The starting design is an antibody Fv that sits against a helix and a neighbouring strand of its target, a DUF2188 domain-containing protein from Alphaproteobacteria.

Target sequence: MTARYMVGIKTNGKTSSVTVDAEDALIAALKAKQMNPAAAITYVRKHNVRGDRRHPHLEVSRDEPASTRRR

Starting design: VH: QVQLVQSGAEVKKPGSSVKVSCKASGYTSPKQIYHWVRQAPGQGLEWMGIILVALGLTYYNQRFKGRVTITADESTSTAYMELSSLRSEDTAVYYCARASDTTPFLYYWGQGTLVTVSS VL: DIVMTQTPLSLSVTPGQPASISCRSSQSLLFPNGIILLHWYLQKPGQSPQLLIYKASNRASGVPDRFSGSGSGTDFTLKISRVEAEDVGVYYCMQDYQLPYTFGQGTKLEIK

This is the structural model for those sequences.
Amino acid sequence: MTARYMVGIKTNGKTSSVTVDAEDALIAALKAKQMNPAAAITYVRKHNVRGDRRHPHLEVSRDEPASTRRR
Amino acid sequence: QVQLVQSGAEVKKPGSSVKVSCKASGYTSPKQIYHWVRQAPGQGLEWMGIILVALGLTYYNQRFKGRVTITADESTSTAYMELSSLRSEDTAVYYCARASDTTPFLYYWGQGTLVTVSS
Amino acid sequence: DIVMTQTPLSLSVTPGQPASISCRSSQSLLFPNGIILLHWYLQKPGQSPQLLIYKASNRASGVPDRFSGSGSGTDFTLKISRVEAEDVGVYYCMQDYQLPYTFGQGTKLEIK
């Protein structure tokens, strides 16, 4: 049972993301790390399974604990 | 470049819990990945679980039936593994291992912590 | 769970002679980007395991070039071209393709 995740990556100061199908957020992050070994994983966010873009995405990130924009 | 120093050996009674620490020193990245592995006397290596510290995400090998908890303290660069409801078959050397900046697998290893469970 | 099977489980070698250790996985360890998620560790007597070969064929830092790894899919080999006394220990293959991560049962190498 898999879902689609957006995984934030940072390589040489450049921020981007990759889309990964995985069973959970941890597996998504590990797959992204395996595909991009030099990248730091910055967040993991689940896509809406039904394509409903009005529902909030689940986001898992801890790259800036004292100054997160998600407050 | 990274050194992992674990807490000292412990002797425990069946039914109790043990918490082993693993402190990293040297150059460290905030995007830390730690693993825990154990080795019973005369036996092979058994992978216990993983923590992605920056994301707070964990996975535990189902062989431990929910008895394992892995945590980390980023401010002290220390990972922890707690094993509860100890049994005699939990007697083993427990290793922490840490990924490098470019790999998610077990790159740096601690010295190991002997946990002896006896009545 | 991915089962990792090593052969032989024990190996006794005259110094200077070659050694070969096989590891077979119960499913492919080839990742979509072409990397092979199979690693080799050496545990010398009384020591912690240390990384020897990663991604099937890459030597870790400080590992002599007499060690080489090869293989694809489900069949992997670690070779030592000329065994030395310091190579004594237990060799483990390990996969990080799929959780839970798993090790082979180990191959003990001894000098005779």

Heavy-chain Ile50, Leu52, Leu57 and Tyr59 cover a hydrophobic patch formed by target Ala25, Leu26 and Leu30, while the light chain gathers around target Gln34. Numbering runs sequentially along each chain, without an antibody scheme. All structures and binding effects here are computed predictions, and none is a laboratory measurement. Each variant is built on and compared with the parent, the best design so far.

Problem: Heavy-chain Val53 has no steady target contact, and heavy-chain Leu55 rests on target Tyr43. What happens when both become Ile?

Solution: The variant ranks about the same, so the parent stays. The pose shifts, with heavy-chain Ile55 touching target Tyr43 and Val44 while heavy-chain Lys31 leaves target Ala40. The gain and loss may cancel.

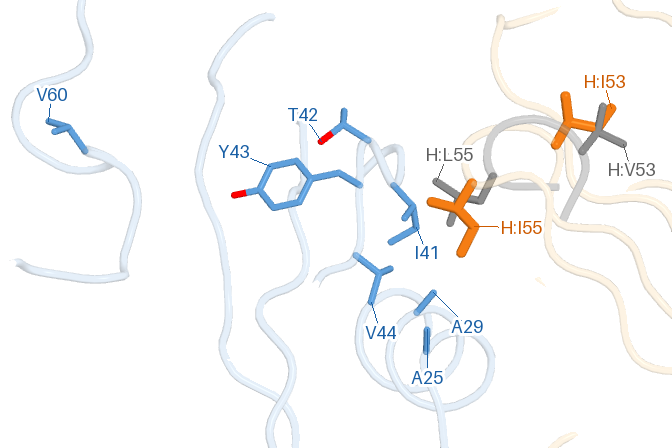
Heavy-chain Val53 to Ile and Leu55 to Ile, with old side chains gray, new ones orange and target residues, including Tyr43 and Val44, blue. The close-ups each come from a single predicted structure, whose polar contacts are dashed; the description keeps to bonds found in a majority of the models.

Problem: Light-chain Phe31 lies against target Lys31, Gln34 and Met35. How does Phe31 to His fare?

Solution: Predicted affinity falls, and the swap is dropped. His only grazes target Lys31 and Gln34, and heavy-chain Asp101 loses its backbone hydrogen bond to target Lys33. The smaller, more polar ring probably covers target Met35 poorly.

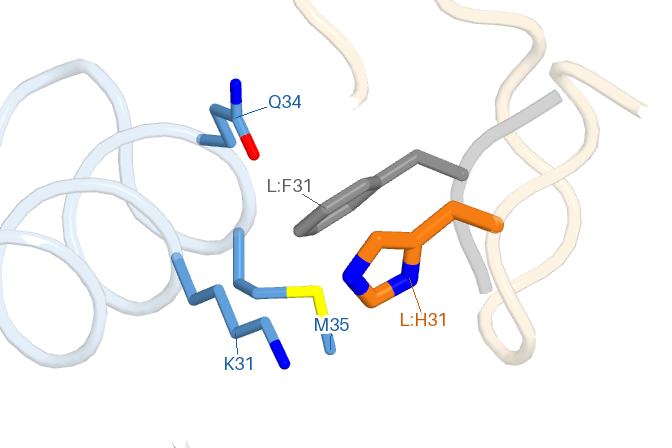
Light-chain Phe31 to His, with target Lys31, Gln34 and Met35.

Problem: Heavy-chain Lys31 touches target Ala40, while heavy-chain Leu106 makes no lasting contact. What do Lys31 to Tyr and Leu106 to Pro do?

Solution: The variant ranks better and becomes the parent. Tyr spans target Ala40 and Thr42, and Pro stays off the target. The ring may cover the strand more fully, or Pro may steady its loop, but the effects cannot be separated.

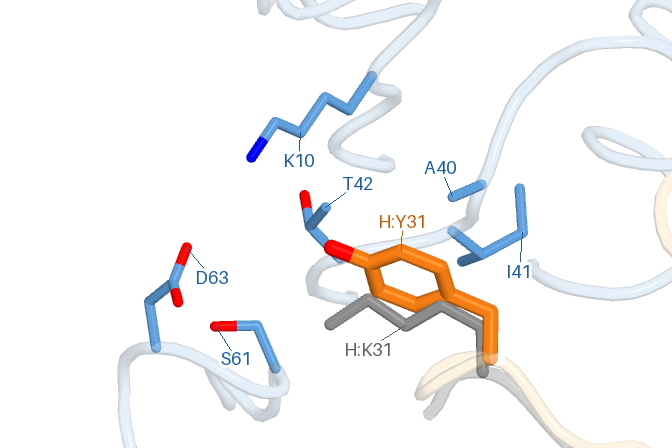
Heavy-chain Lys31 to Tyr, with target Ala40, Ile41 and Thr42.

Problem: Heavy-chain Leu52 meets target Leu26 and Leu30, and heavy-chain Asp101 makes a backbone hydrogen bond to target Lys33. What about Leu52 to Phe with Asp101 to Gln?

Solution: Predicted affinity holds level, and the parent stands. Phe adds target Ala29 and Ile41 to no evident benefit. Gln keeps the hydrogen bond, plausibly because a backbone bond asks little of the side chain.

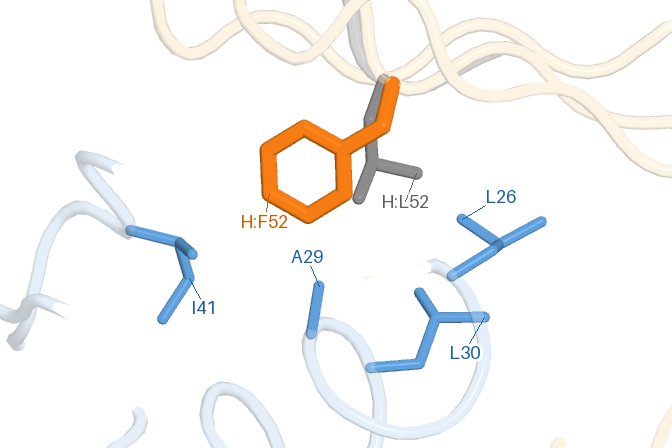
Heavy-chain Leu52 to Phe, with target Leu26, Ala29, Leu30 and Ile41.

Problem: Heavy-chain Pro104 sits against target Lys33 and Gln34. What follows from Pro104 to Val?

Solution: Predicted affinity rises, and Val is carried forward. It keeps both contacts and also reaches target Leu30. Its branched, nonpolar side chain likely extends the hydrophobic cover over the helix.

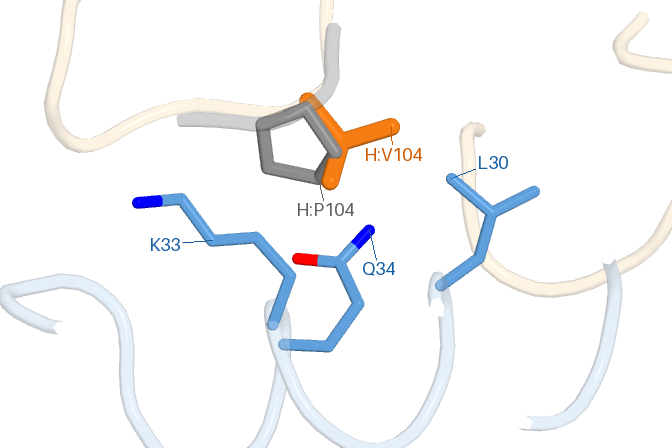
Heavy-chain Pro104 to Val, with target Leu30, Lys33 and Gln34.

Problem: Heavy-chain Gln32 has no steady target partner, and heavy-chain Ala54 makes a backbone hydrogen bond to target Arg62. How do Gln32 to Ala and Ala54 to Asn rank?

Solution: The pair is predicted to be advantageous and joins the parent. Asn hydrogen-bonds to target Asp63 and the backbone of target Ile41, Ala stays out of contact, and light-chain Ile35 gains target Pro37. The amide's bonds may help, though neither swap is tested alone.

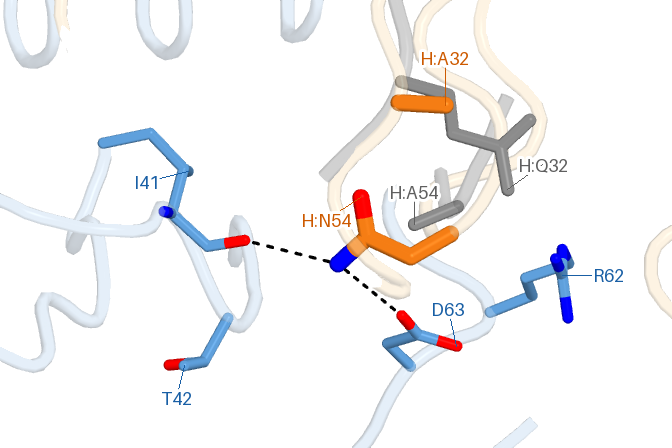
Heavy-chain Gln32 to Ala and Ala54 to Asn, with target Ile41, Arg62 and Asp63.

Problem: Light-chain Phe31 still covers target Lys31, Gln34 and Met35. What does Phe31 to Tyr change?

Solution: The ranking hardly moves, so Phe stays. Tyr loses target Lys31 but, unlike His, remains against target Gln34 and Met35, suggesting that these contacts matter more.

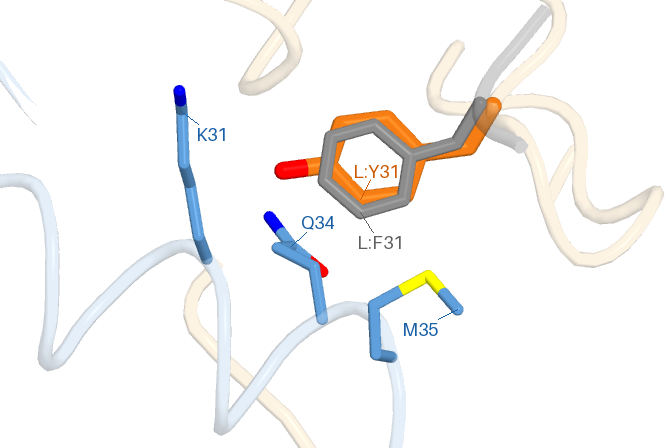
Light-chain Phe31 to Tyr, with target Lys31, Gln34 and Met35.

Problem: Heavy-chain Thr102 brushes target Lys33, Pro37 and Ala38. Light-chain Asn33 hydrogen-bonds to the backbone of target Gln34 and Met35 and leans on the latter. What comes of Thr102 to Asn with Asn33 to Gly?

Solution: The pair is predicted to be tolerated, without displacing the parent. Heavy-chain Asn102 keeps the faint contacts, Gly makes no steady ones, and light-chain Ile35 leaves target Pro37. The lost hydrogen bonds may be worth little because water can replace them.

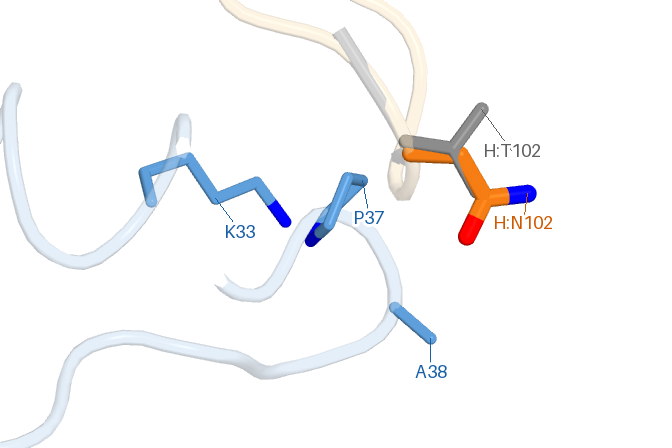
Heavy-chain Thr102 to Asn, with target Lys33, Pro37 and Ala38.

Problem: Heavy-chain Gly56 lacks a steady contact, while light-chain Phe31 meets target Lys31, Gln34 and Met35. How do Gly56 to Arg and Phe31 to Leu fare?

Solution: The variant ranks level and is set aside. Arg reaches target Pro65, Leu holds target Gln34 and Met35, and light-chain Asn33 loses its bond to target Gln34. An aliphatic side chain may serve in place of the ring, unless Arg is compensating.

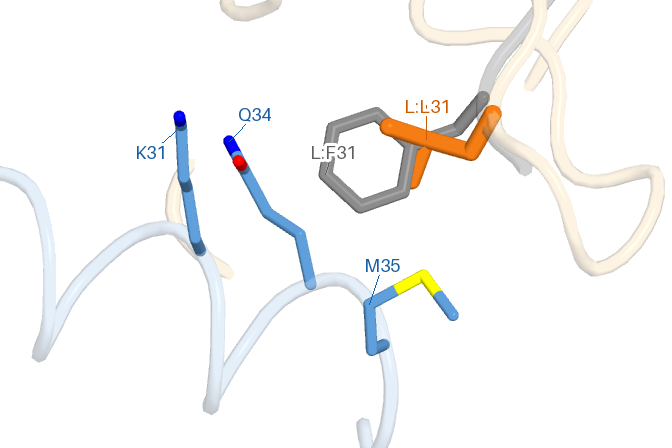
Light-chain Phe31 to Leu, with target Lys31, Gln34 and Met35.

Problem: Light-chain Asn33 bonds to the backbone of target Gln34 and Met35. What is the effect of Asn33 to Leu?

Solution: Predicted affinity is about the same, and Asn remains. Leu only skims target Met35, and contact with target Pro37 passes from light-chain Ile35 to heavy-chain Thr102. The Leu side chain cannot hydrogen-bond, so those bonds appear dispensable.

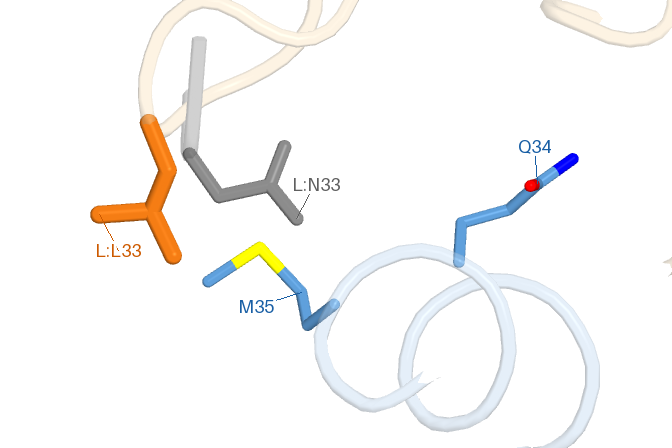
Light-chain Asn33 to Leu, with target Gln34 and Met35.

Problem: Heavy-chain Asn54 bonds to target Ile41 and Asp63, and heavy-chain Gly56 has no regular partner. What about Asn54 to Phe with Gly56 to Glu?

Solution: The variant roughly ties with the parent, which is kept. Phe lies on target Thr42 and Glu against target Arg70. This new packing may offset the lost hydrogen bonds.

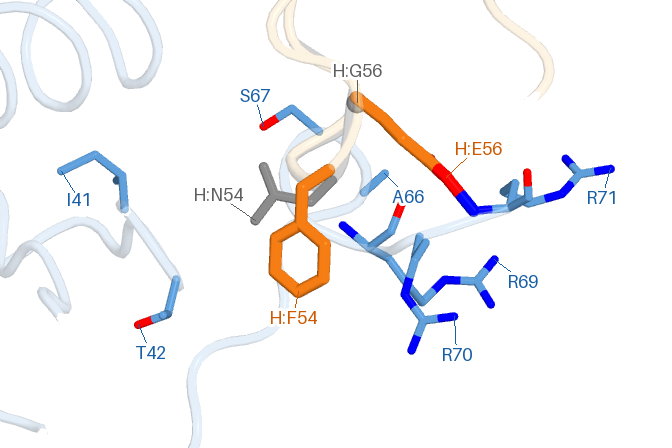
Heavy-chain Asn54 to Phe and Gly56 to Glu, with target Ile41, Thr42 and Arg70.

Problem: Heavy-chain Leu55 touches target Ile41 and Tyr43, and light-chain Leu37 touches target Gln34. What do Leu55 to Phe and Leu37 to Trp do?

Solution: The pair is predicted to be damaging and is discarded. Phe adds target Thr42, Trp adds target Pro37, and light-chain Tyr97 gains a backbone hydrogen bond to target Gln34. However, heavy-chain Tyr31 loses target Thr42, heavy-chain Asn54 its bond to target Ile41, and heavy-chain Val104 its hold on target Gln34. One or both larger rings probably crowd their neighbours.

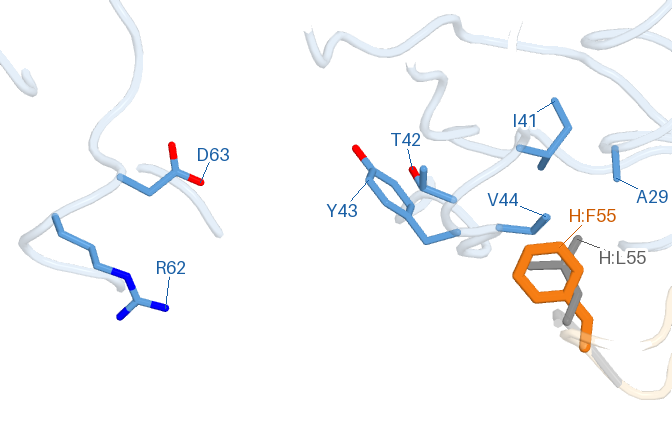
Heavy-chain Leu55 to Phe, with target Ile41, Thr42 and Tyr43.

Problem: Light-chain Asn33 bonds to target Gln34 and Met35, and light-chain Tyr101 grazes target Leu30. How do Asn33 to Gly and Tyr101 to Phe rank?

Solution: They rank alongside the parent and are not adopted. Gly falls out of contact, Phe still grazes target Leu30, and heavy-chain Thr102 replaces light-chain Ile35 on target Pro37. Neither the amide nor the hydroxyl seems essential.

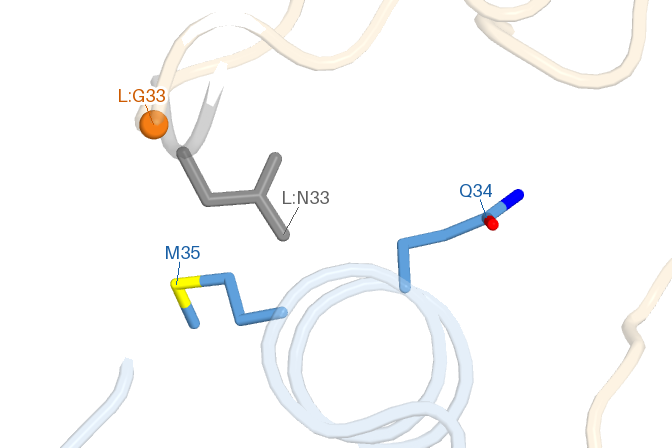
Light-chain Asn33 to Gly, with target Gln34 and Met35.

Problem: Heavy-chain Asn54 bonds to target Ile41 and Asp63, while heavy-chain Leu55 rests on target Ile41 and Tyr43. What follows from Asn54 to Gly and Leu55 to Ala?

Solution: The variant ranks worse, so the parent stays. Gly only brushes target Ile41 and Thr42, and Ala keeps just target Tyr43. Heavy-chain Leu57 gains target Val44, while light-chain Ile35 loses target Pro37. Trimming both side chains likely loosens the grip on the strand.

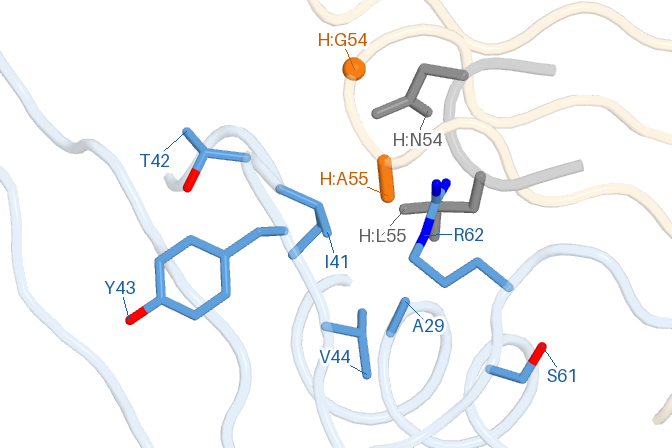
Heavy-chain Asn54 to Gly and Leu55 to Ala, with target Ile41, Thr42 and Tyr43.

Problem: Heavy-chain Leu52 sits on target Leu26 and Leu30. What does Leu52 to Phe do alone?

Solution: Predicted affinity is essentially unchanged, and Leu is retained. Phe adds target Ala29 and Ile41, and heavy-chain Tyr31 also reaches the latter, but heavy-chain Tyr59 loses target Leu26. The ring may simply redistribute the packing.

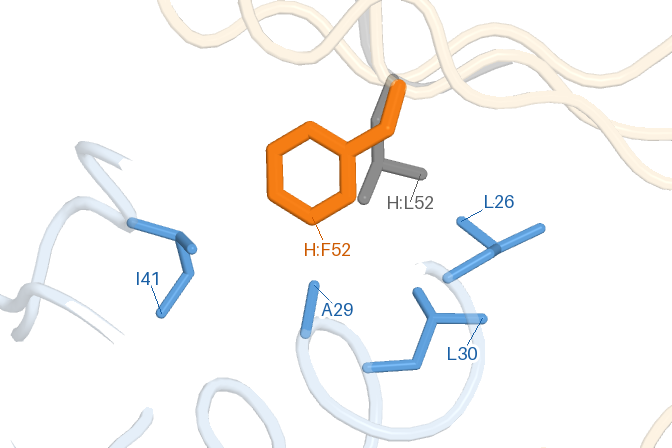
Heavy-chain Leu52 to Phe, with target Leu26, Ala29, Leu30 and Ile41.

Problem: Light-chain Leu37 leans on target Gln34. How does Leu37 to Gly fare?

Solution: The swap is predicted to be tolerated, though it is not kept. Gly has no steady contact, and light-chain Phe31 loses target Lys31 and Met35. The contacts do not explain why this costs so little.

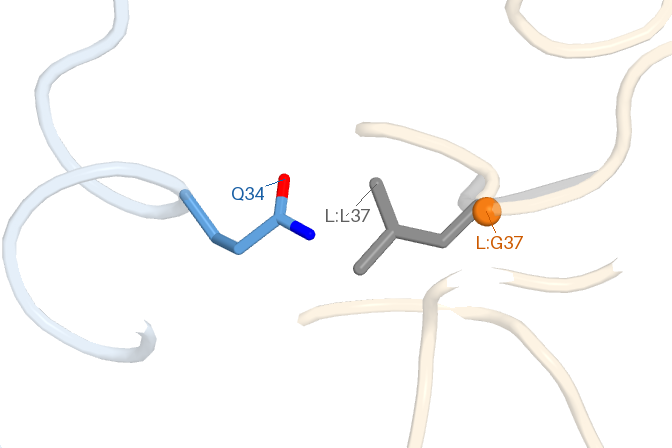
Light-chain Leu37 to Gly, with target Gln34.

Problem: Heavy-chain Tyr31 covers target Ala40 and Thr42, and heavy-chain Leu52 covers target Leu26 and Leu30. What comes of Tyr31 to Gln with Leu52 to Phe?

Solution: The ranking is much the same, and the parent holds. Gln touches target Lys33 and hydrogen-bonds to the backbone of target Ile41, while Phe again adds target Ala29 and Ile41. Heavy-chain Tyr59 loses target Leu26, and target Pro37 trades light-chain Ile35 for heavy-chain Thr102. A polar bond to the strand may substitute for the Tyr ring's packing.

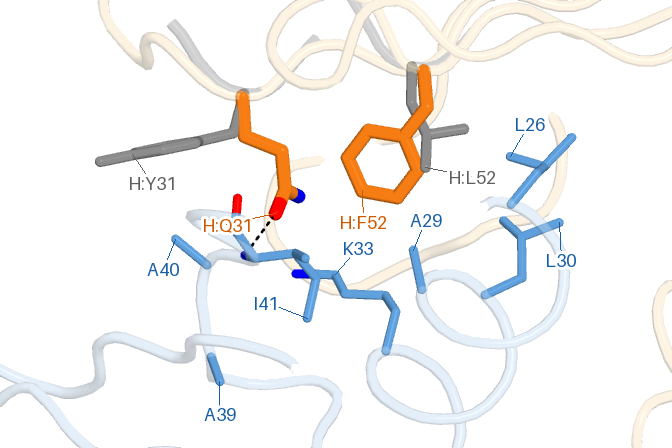
Heavy-chain Tyr31 to Gln and Leu52 to Phe, with target Leu26, Leu30, Lys33 and Ile41.

The best design overall carries heavy-chain Lys31 to Tyr, Gln32 to Ala, Ala54 to Asn, Pro104 to Val and Leu106 to Pro. It ranks far better than the start, and its interface is predicted with confidence.

Final design: VH: QVQLVQSGAEVKKPGSSVKVSCKASGYTSPYAIYHWVRQAPGQGLEWMGIILVNLGLTYYNQRFKGRVTITADESTSTAYMELSSLRSEDTAVYYCARASDTTVFPYYWGQGTLVTVSS VL: DIVMTQTPLSLSVTPGQPASISCRSSQSLLFPNGIILLHWYLQKPGQSPQLLIYKASNRASGVPDRFSGSGSGTDFTLKISRVEAEDVGVYYCMQDYQLPYTFGQGTKLEIK

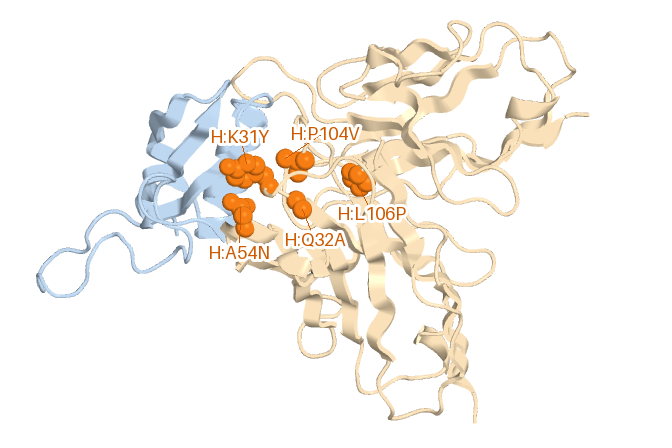
The whole final complex, with the target pale blue, the binder pale orange and side chains that differ from the start as orange spheres.

The predictions favor a binder that covers the target's helix with hydrophobic side chains while holding the adjacent strand. Target Leu26 and Leu30 are covered by heavy-chain Ile50, Leu52, Leu57, Tyr59 and Val104, along with light-chain Leu99. Val at heavy-chain 104 is the only gain traced to a single swap, and extra bulk at heavy-chain 52 brings no predicted benefit.

Along the strand, the favored set is heavy-chain Tyr31, Asn54 and Leu55. In paired swaps, the first two positions accept either packing or hydrogen-bonding side chains, while the third seems to suit a medium aliphatic one. Around target Gln34 and Met35, light-chain 31 does best with a hydrophobic side chain such as Phe, Tyr or Leu. Light-chain Asp96 supplies hydrogen bonds there but is never varied, and light-chain 33 and 37 can each shrink to Gly at little predicted cost.

The predictions argue against His at light-chain 31, trimming heavy-chain 54 and 55 together, and combining large rings at heavy-chain 55 and light-chain 37.